User: What surface does this antibody Fv cover on its target, a DUF2190 family protein?

Target: MPERRITVAKNYVEDGKTIEIVATTSLKSGDLVQVGDMFAVAVTDIAAGSAGTGIAEGVFSIPKLTTEDIAVGKKVYLKDNVVQTDATGSLPYVGVVWAPAANGDETVPVKING

Starting design: VH: QVQLVQSGAEVKKPGSSVKVSCKASGGSIRNSHVSWVRQAPGQGLEWMGWILSMIDMTNYAQKFQGRVIITADESSNTAYMELNSLKSEDTAVYYCAKDPGLRARLRDPDDHDALDIWGQGTMVTVSS VL: DIVLTQTPLSLPVSLGDQASISCRSSQSDPLDDSGDSFHWYLQKPGQSPKLLIYKASNRFSGVPDRFSGSGSGTDFTLKISRVEAEDLGVYFCSQSDLGKRWTFGAGTKLELK

This is the structural model for those sequences.
């Protein structure tokens, strides 16, 4: 009887699409939240001190520094509740730009954790 | 804008199952909580559950736990609600409805989680 | 589970009257007292419910300004300053339990005397 061949490596754990968020302050559904060195999007509201589900992948329209032109593939970092390409000051890495955004645009598509 | 169109009316016998479809057009439902809400004749609205198909996550009302299965087919942009072990008291109009969807936001106060788009409803009649 | 109690269940009016509908929640939103999880819907005869007021006090797109919502904590009110014929129907309040579950009130039927 042939062994069932699994296409997944023996050290596989999971797809990595979601992560647990432990809220230090209350979170609303849809909030972009830093989890260590990465980001997640809260699926539901999460009370302070409680855990909930966060989406750890995907492309989202995220507020950007309006004065920047940003090309596809650029890394972006969080500052003052928007993303920008300048990482000066050890800013948190959010992800990679998935489509261009122009000077004057309020948002940019970002693949989080890309 | 997104529109939700449901499958047609159904007549079922007690003990059987029904599966109602909810097809979206004009936008993806992938990042939205798509709820199912029913209304028995002359009665109020009763929430049954939702699906977030982006991560294949469901939540069900306790009353329907074990009898309801909510699924989605992302390739057809369609959500489904299956209700098993039907009884006469399951006779109702079944609605799908969705919220605006998840956004990776940095505390935008204009966001809300209300069910702002509703399907037309599907009458399910359970009679012997 | 959250229980929403609407009063009155039936509200007979004449056109042009002011109308007031109350909804009381069995528990406040643990994250916010301002009513962010609290909404109002109108179902006209033979139609699907439609969103009327979201987050306690915000009129949804296309909703006339004669509709106003207020409240916080566990007590919420919907007011119509001058009832018109198109306003007749059943009004439902709703509350989300942290986005995990939804509860609706029993409804208030606004009808002509």
């Amino acid at each position: 009887m042939p062994e069932r061949r699994i296409t997944v490596a023996k050290n596989y754990v999971e797809d990595g699409k979601t992560i647990e968020i432990v809220a230090t302050t209350s979170l609303k559904s849809g909030d972009l939240v830093q989890v260590g060195d990465m980001f997640a999007v809260a699926v539901t509201d999460i009370a302070a001190g409680s855990a909930g589900t966060g989406i750890a992948e995907g492309v989202f329209s995220i507020p950007k520094l309006t004065t920047e032109d940003i090309a596809v593939g650029k890394k972006v970092y969080l500052k003052d509740n928007v993303v920008q390409t300048d990482a000066t000051g050890s800013l948190p890495y959010v992800g990679v730009v998935w489509a261009p955004a122009a000077n004057g645009d309020e948002t940019v598509p970002v693949k989080i954790n890309g | 804008q997104v529109q939700l169109v449901q499958s047609g009316a159904e007549v079922k016998k007690p003990g059987s199952s029904v599966k109602v479809s909810c097809k979206a057009s004009g936008g993806s439902i992938r990042n939205s909580h798509v709820s199912w809400v029913r209304q028995a004749p002359g009665q109020g609205l009763e929430w049954m559950g939702w699906i977030l198909s982006m991560i294949d996550m469901t939540n069900y009302a306790q009353k329907f736990q074990g009898r309801v299965i909510i699924t989605a087919d992302e390739s057809s942009n369609t959500a489904y609600m299956e209700l098993n072990s039907l009884k006469s008291e399951d006779t109702a109009v079944y609605y799908c409805a969705k919220d605006p969807g998840l956004r990776a936001r940095l505390r935008d106060p204009d966001d809300h989680d209300a069910l702002d788009i509703w399907g037309q409803g599907t009458m399910v009649t359970v009679s012997s | 589970d959250i229980v929403l109690t609407q009063t009155p269940l039936s509200l007979p009016v004449s056109l042009g009257d002011q109308a007031s509908i109350s909804c009381r929640s069995s528990q406040s939103d643990p994250l916010d007292d301002s009513g962010d999880s609290f909404h109002w819907y109108l179902q006209k005869p033979g139609q699907s419910p439609k969103l009327l007021i979201y987050k306690a006090s915000n009129r949804f797109s296309g909703v006339p300004d004669r509709f106003s919502g207020s409240g916080s904590g566990t007590d919420f009110t919907l007011k119509i300053s001058r009832v018109e014929a198109e306003d007749l129907g059943v009004y439902f309040c709703s509350q989300s339990d942290l986005g995990k579950r939804w509860t609706f009130g029993a409804g208030t039927k606004l009808e002509l005397k």

Model: It covers several largely hydrophobic strands and the polar loops beside them. Numbering is sequential along each chain; antibody residues carry VH or VL, and unprefixed residues are the target's. VH lies across Leu32, Val43, Ile55, Phe60 and Ile62, with CDR-H3 hydrogen bonding to the backbone between Ser29 and Leu32. VL meets the loops bearing Lys28 and Asp45. All structures and outcomes here are computed rather than measured, with each effect judged by comparing predicted interfaces.

User: With the starting design as the baseline, what does VL Leu98 to Tyr do?

Model: Predicted affinity is lower. VL Leu98, in CDR-L3, rests against Asp45 and shares a backbone hydrogen bond with it. The variant cannot be placed reliably, so the contacts leave the cause open.

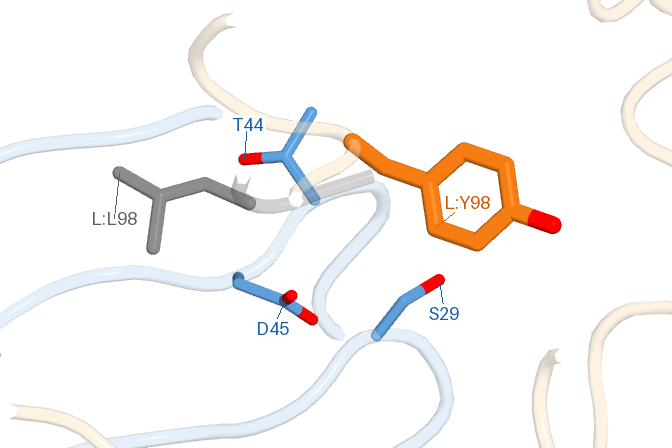
VL Leu98 to Tyr near Ser29, Thr44 and Asp45, with the old side chain gray, the new one orange and target residues blue. The close-ups each come from a single predicted structure, whose polar contacts are dashed; some don't hold up in repeat predictions, and the text doesn't count them.

User: What about VH Ala104 to Leu with VL Lys100 to His?

Model: The pair comes out far behind in the prediction, with no dependable pose. VH Ala104 in CDR-H3 fits against Leu32, Phe60 and Ile62, while VL Lys100 in CDR-L3 touches Thr44. Leucine may be too large for the alanine's niche, but the two effects cannot be separated.

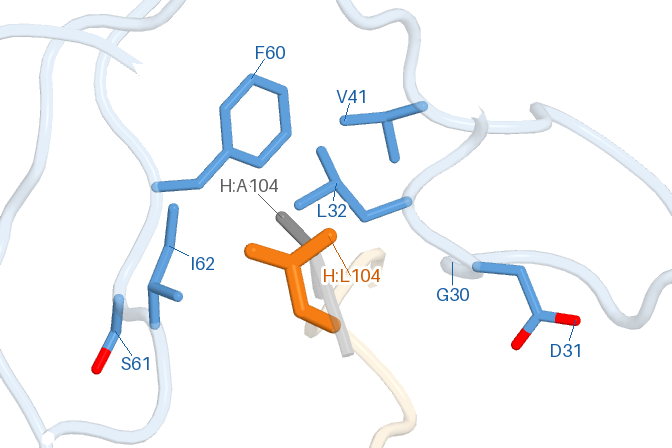
VH Ala104 to Leu among Leu32, Val41, Phe60 and Ile62.

User: And VH Pro109 to Asp?

Model: This design ranks higher and becomes the baseline. Neither residue at this CDR-H3 position keeps contact with the target, although VH Arg105 gains packing against Gly30. Proline restricts the backbone, so replacing it may let the loop settle better.

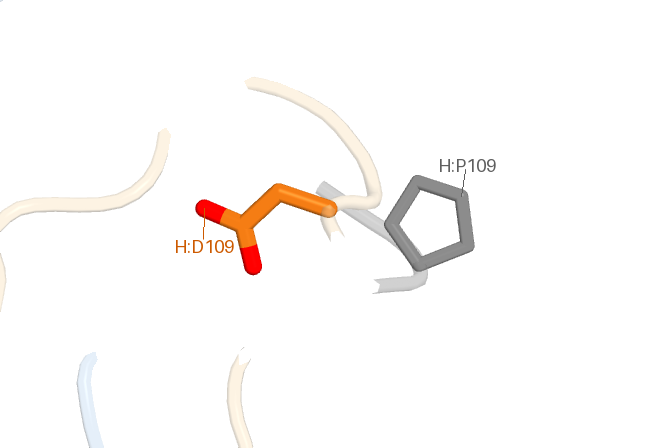
VH Pro109 to Asp, with no target residue close enough to draw.

User: How do VH Arg105 to Lys and VH Leu106 to Pro fare?

Model: They are disfavored by the calculation. Lysine keeps the arginine's backbone pairing with Gly30 and Leu32 and touches Pro63, but loses the Asp31 salt bridge and the hydrogen bond to Ser29. The leucine lies against Leu32, Ile62, Pro63, Leu78, Asn81 and Val82, whereas proline reaches only Asn81. Either loss could matter, and retaining a positive charge does not preserve the salt bridge here.

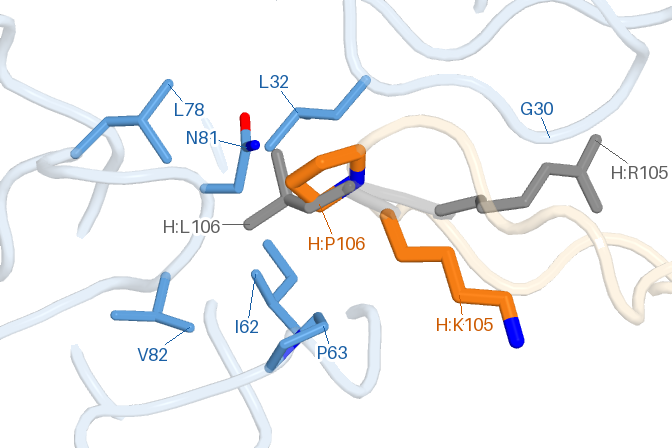
VH Arg105 to Lys and VH Leu106 to Pro near Gly30, Leu32, Pro63 and Asn81.

User: What if those substitutions are VH Arg105 to Phe and VH Leu106 to Arg?

Model: That design underperforms in silico. Phenylalanine touches Pro63 but makes none of the former hydrogen bonds or the salt bridge. VH Arg106 leaves the leucine's hydrophobic patch and bonds to the Ser29 backbone, which apparently does not repay the combined losses.

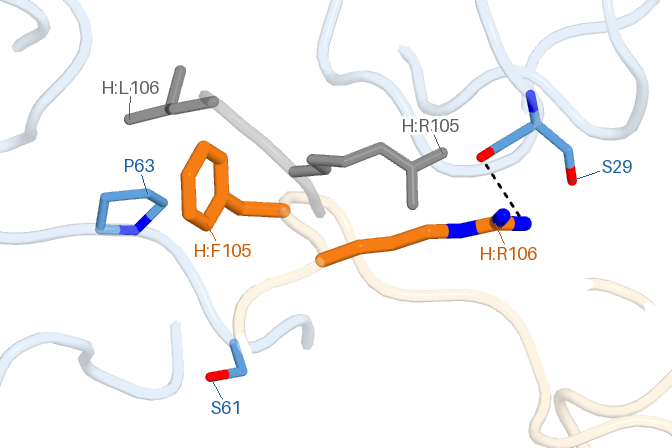
VH Arg105 to Phe and VH Leu106 to Arg near Ser29, Ser61 and Pro63, with the old binder overlaid on the new pose.

User: What does VL Leu31 to Phe change?

Model: Predicted affinity is about the same, so leucine stays. In CDR-L1 it already touches Lys28, Asp45 and Ala47. The larger ring adds Ser26 and Ile46, but covering more of these loops brings no evident benefit.

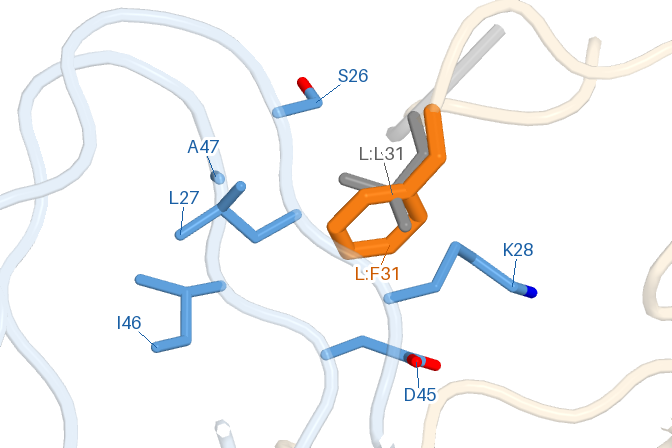
VL Leu31 to Phe beside Ser26, Lys28, Asp45, Ile46 and Ala47.

User: How about VH Met57 to Ile with VL Asp33 to Glu?

Model: The design ranks far lower. VH Met57 in CDR-H2 grazes Val43 and Thr53, and isoleucine grazes only Thr53. Neither acidic residue in CDR-L1 holds a target contact. Elsewhere, VH Leu106 loses Ile62, but these modest changes do not explain so large a drop.

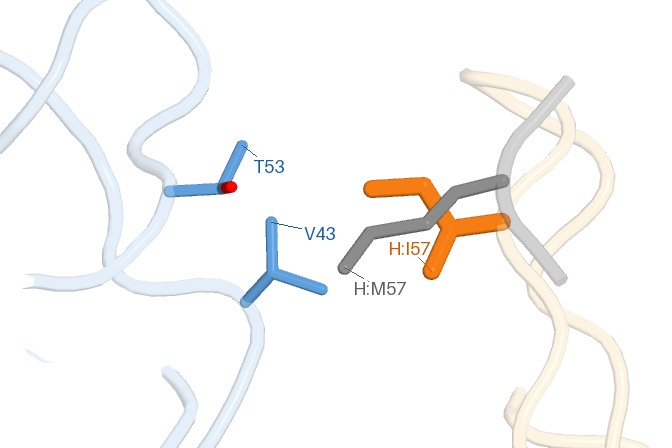
VH Met57 to Ile near Val43 and Thr53.

User: And VH Leu106 to Arg with VL Gly99 to Asn?

Model: It comes out about level in the prediction and is not kept. Arginine gives up the hydrophobic patch and only brushes Glu106, while the CDR-L3 asparagine skims Thr44, as glycine does. VH Ala104 gains backbone bonds to Gly30 and Ser61, and VL Lys100 forms a salt bridge with Asp45. These gains may offset the losses, which also include VH contacts with Thr44, Phe60 and Ser29.

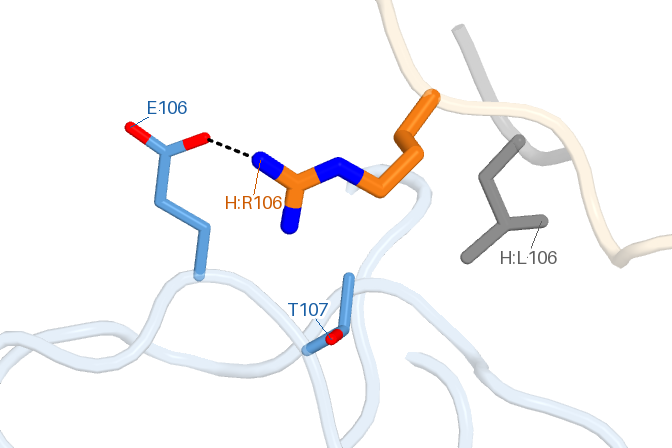
VH Leu106 to Arg near the target's Glu106 and Thr107, with the old binder overlaid on the new pose.

User: What happens with VH Trp50 to Thr and VL Leu98 to Thr?

Model: Predicted affinity is much lower. VH Trp50 in CDR-H2 leans on Thr44, a contact the small threonine loses. VL Thr98 keeps the backbone bond to Asp45 but packs against Ser29 instead. Reduced nonpolar cover over Thr44 and Asp45 is a plausible cause, though neither substitution is isolated.

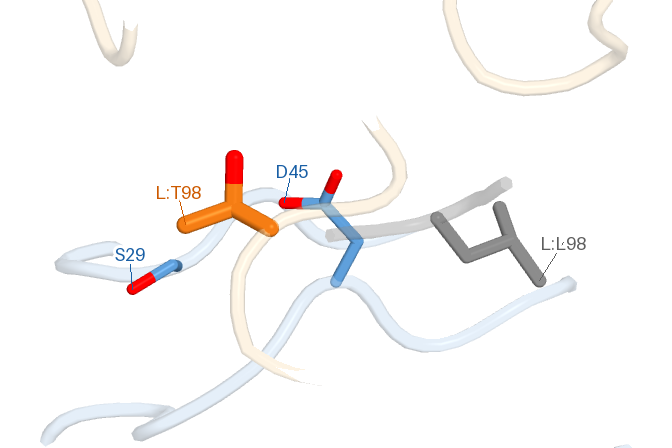
VL Leu98 to Thr near Ser29 and Asp45, with the old binder overlaid on the new pose.

User: What about VH His33 to Ser alone?

Model: It is strongly disfavored by the calculation. The CDR-H1 histidine hydrogen bonds to the Val43 backbone, and the serine variant yields no trustworthy pose. Serine may fill this space too poorly, but that is only an inference.

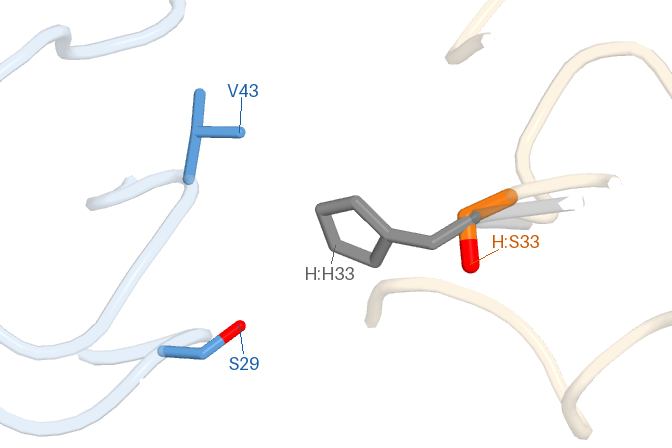
VH His33 to Ser near Ser29 and Val43.

User: And VH Ile55 to Asp?

Model: This design ranks far below the baseline. The CDR-H2 isoleucine sits against Thr18, Val43 and the target's own Ile55. The variant's placement is uncertain, but burying a charge on this largely nonpolar surface is probably costly.

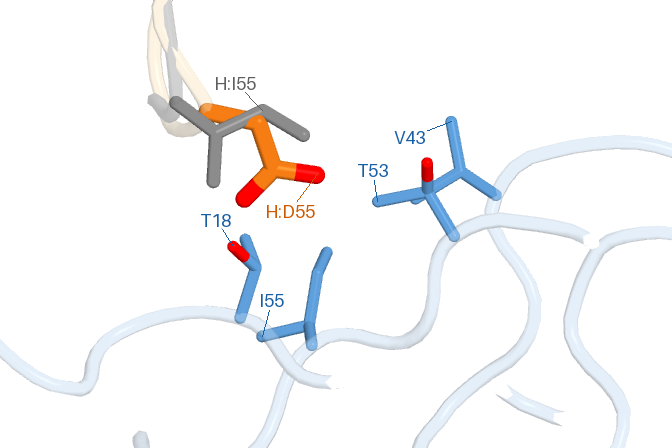
VH Ile55 to Asp near the target's Thr18, Val43, Thr53 and Ile55, with the variant overlaid on the earlier pose.

User: How do VH Arg107 to Lys and VL Leu98 to Phe compare?

Model: They come out behind in the prediction. In this baseline, the CDR-H3 arginine only skims Pro63, Asn81 and Val82, and lysine settles against Asn81. Phenylalanine retains the leucine's contacts with Asp45. VL Asp29 now approaches Asp45, so repulsion between like charges may contribute.

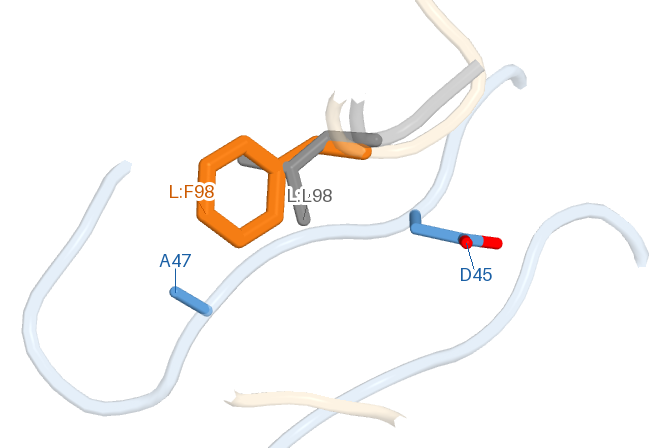
VL Leu98 to Phe beside Asp45 and Ala47.

User: What about VH His33 to Phe with VL Asp32 to Arg?

Model: The pair outperforms the baseline in silico, and both are carried forward. Phenylalanine trades the hydrogen bond to Val43 for packing against it. In CDR-L1, where aspartate has no stable contact, arginine lies along Lys28 and forms a salt bridge with Asp45. Nearby, VH Met57 gains Val43, and VH Leu102 and VH Ala104 shift toward Val41. Either substitution could supply the improvement.

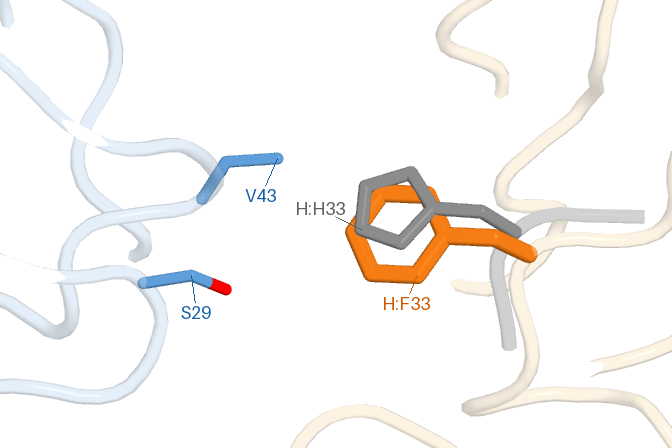
VH His33 to Phe near Ser29 and Val43.

User: From there, what does VL Arg32 to Tyr do?

Model: It ranks about the same, so arginine remains. Tyrosine keeps the Lys28 packing without the salt bridge to Asp45. Meanwhile, VL Asp36 pairs with Lys28 and VL Asp29 is no longer close to Asp45. The arginine's salt bridge therefore seems replaceable.

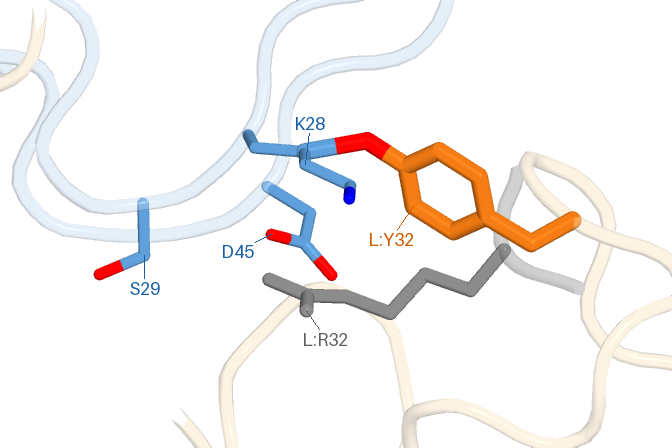
VL Arg32 to Tyr near Lys28, Ser29 and Asp45.

User: And VH Leu52 to Val with VL Gly99 to Asn?

Model: Predicted affinity is higher, making this the baseline. The shorter CDR-H2 side chain loses a faint contact with Val43, and asparagine, like glycine, just brushes Thr44. VH Leu102 moves from Val41 to Val43, and VH Ala104 from Val41 to Leu32 and Ile62. The benefit may thus be indirect, through the seating of CDR-H3, and cannot be assigned to one substitution.

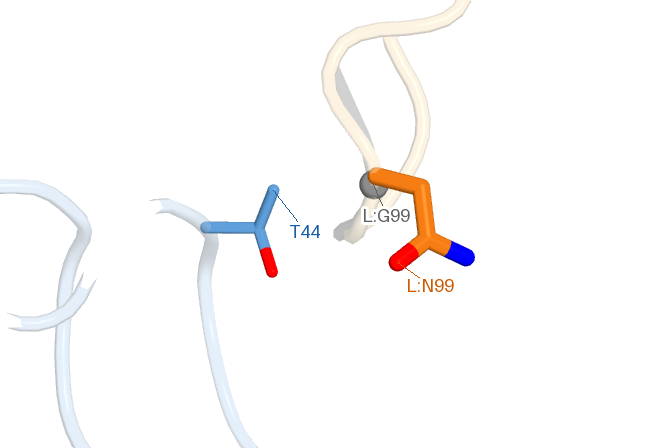
VL Gly99 to Asn beside Thr44.

User: What does VH Phe33 to Thr do?

Model: The calculation shows no clear preference, and phenylalanine stays. Threonine loses the Val43 contact, while VL Lys100 gains a possibly compensating hydrogen bond to Ser29. In this background, direct contact from VH position 33 appears dispensable.

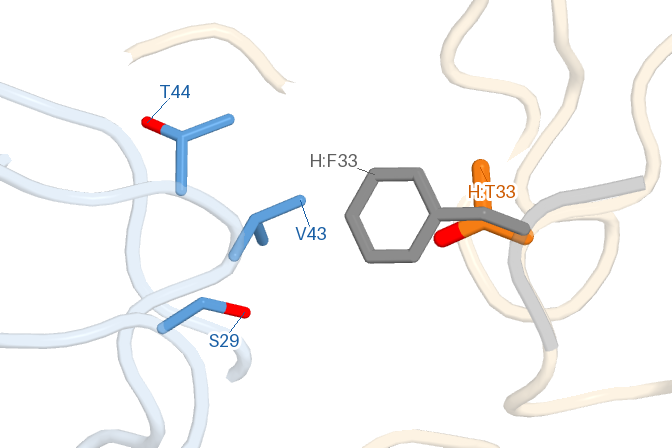
VH Phe33 to Thr near Ser29, Val43 and Thr44.

User: How about VH Phe33 to Tyr with VH Arg105 to Tyr?

Model: The design underperforms by a wide margin in silico. VH Tyr33 hydrogen bonds to the Val43 backbone, but VH Tyr105 touches only Pro63, abandoning the polar network from Ser29 to Leu32. Its neighbors in CDR-H3 also lose packing against Leu32 and Phe60. Disruption of that loop is the likelier cause, though the substitutions are not separated.

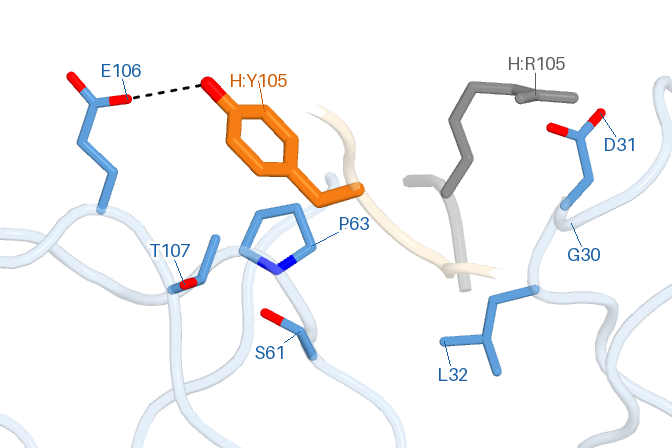
VH Arg105 to Tyr near Gly30, Asp31, Leu32 and Pro63.

User: Which design is best overall, and what does this target want from a binder?

Model: The best carries VH His33 to Phe, VH Leu52 to Val, VH Pro109 to Asp, VL Asp32 to Arg and VL Gly99 to Asn. It ranks far higher than the start, and its interface is predicted with confidence.

Final design: VH: QVQLVQSGAEVKKPGSSVKVSCKASGGSIRNSFVSWVRQAPGQGLEWMGWIVSMIDMTNYAQKFQGRVIITADESSNTAYMELNSLKSEDTAVYYCAKDPGLRARLRDDDDHDALDIWGQGTMVTVSS VL: DIVLTQTPLSLPVSLGDQASISCRSSQSDPLRDSGDSFHWYLQKPGQSPKLLIYKASNRFSGVPDRFSGSGSGTDFTLKISRVEAEDLGVYFCSQSDLNKRWTFGAGTKLELK

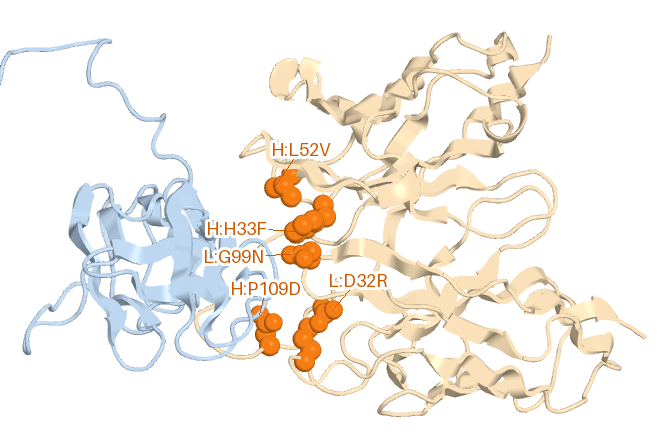
The whole final complex, with the target pale blue, the binder pale orange and side chains that differ from the start as orange spheres.

The predictions favor a CDR-H3 that combines backbone pairing with hydrophobic fit. Small VH Ala104 sits against Leu32, Phe60 and Ile62, and VH Arg105 bonds to Asp31 and the surrounding backbone; every design replacing that arginine ranks lower, though each has a second substitution. VH Leu106 covers the patch around Leu78 but appears more negotiable, and aspartate is preferred to proline at VH position 109.

Around Val43 and Thr44, they favor keeping nonpolar VH Ile55 and, less certainly, VH Trp50 and VH Met57, with phenylalanine or threonine at VH position 33. Near Lys28 and Asp45, they favor VL Leu98, with arginine or tyrosine at VL position 32. They argue against aspartate at VH position 55, serine at VH position 33, tyrosine at VL position 98 and, tentatively, extra bulk at VH position 104.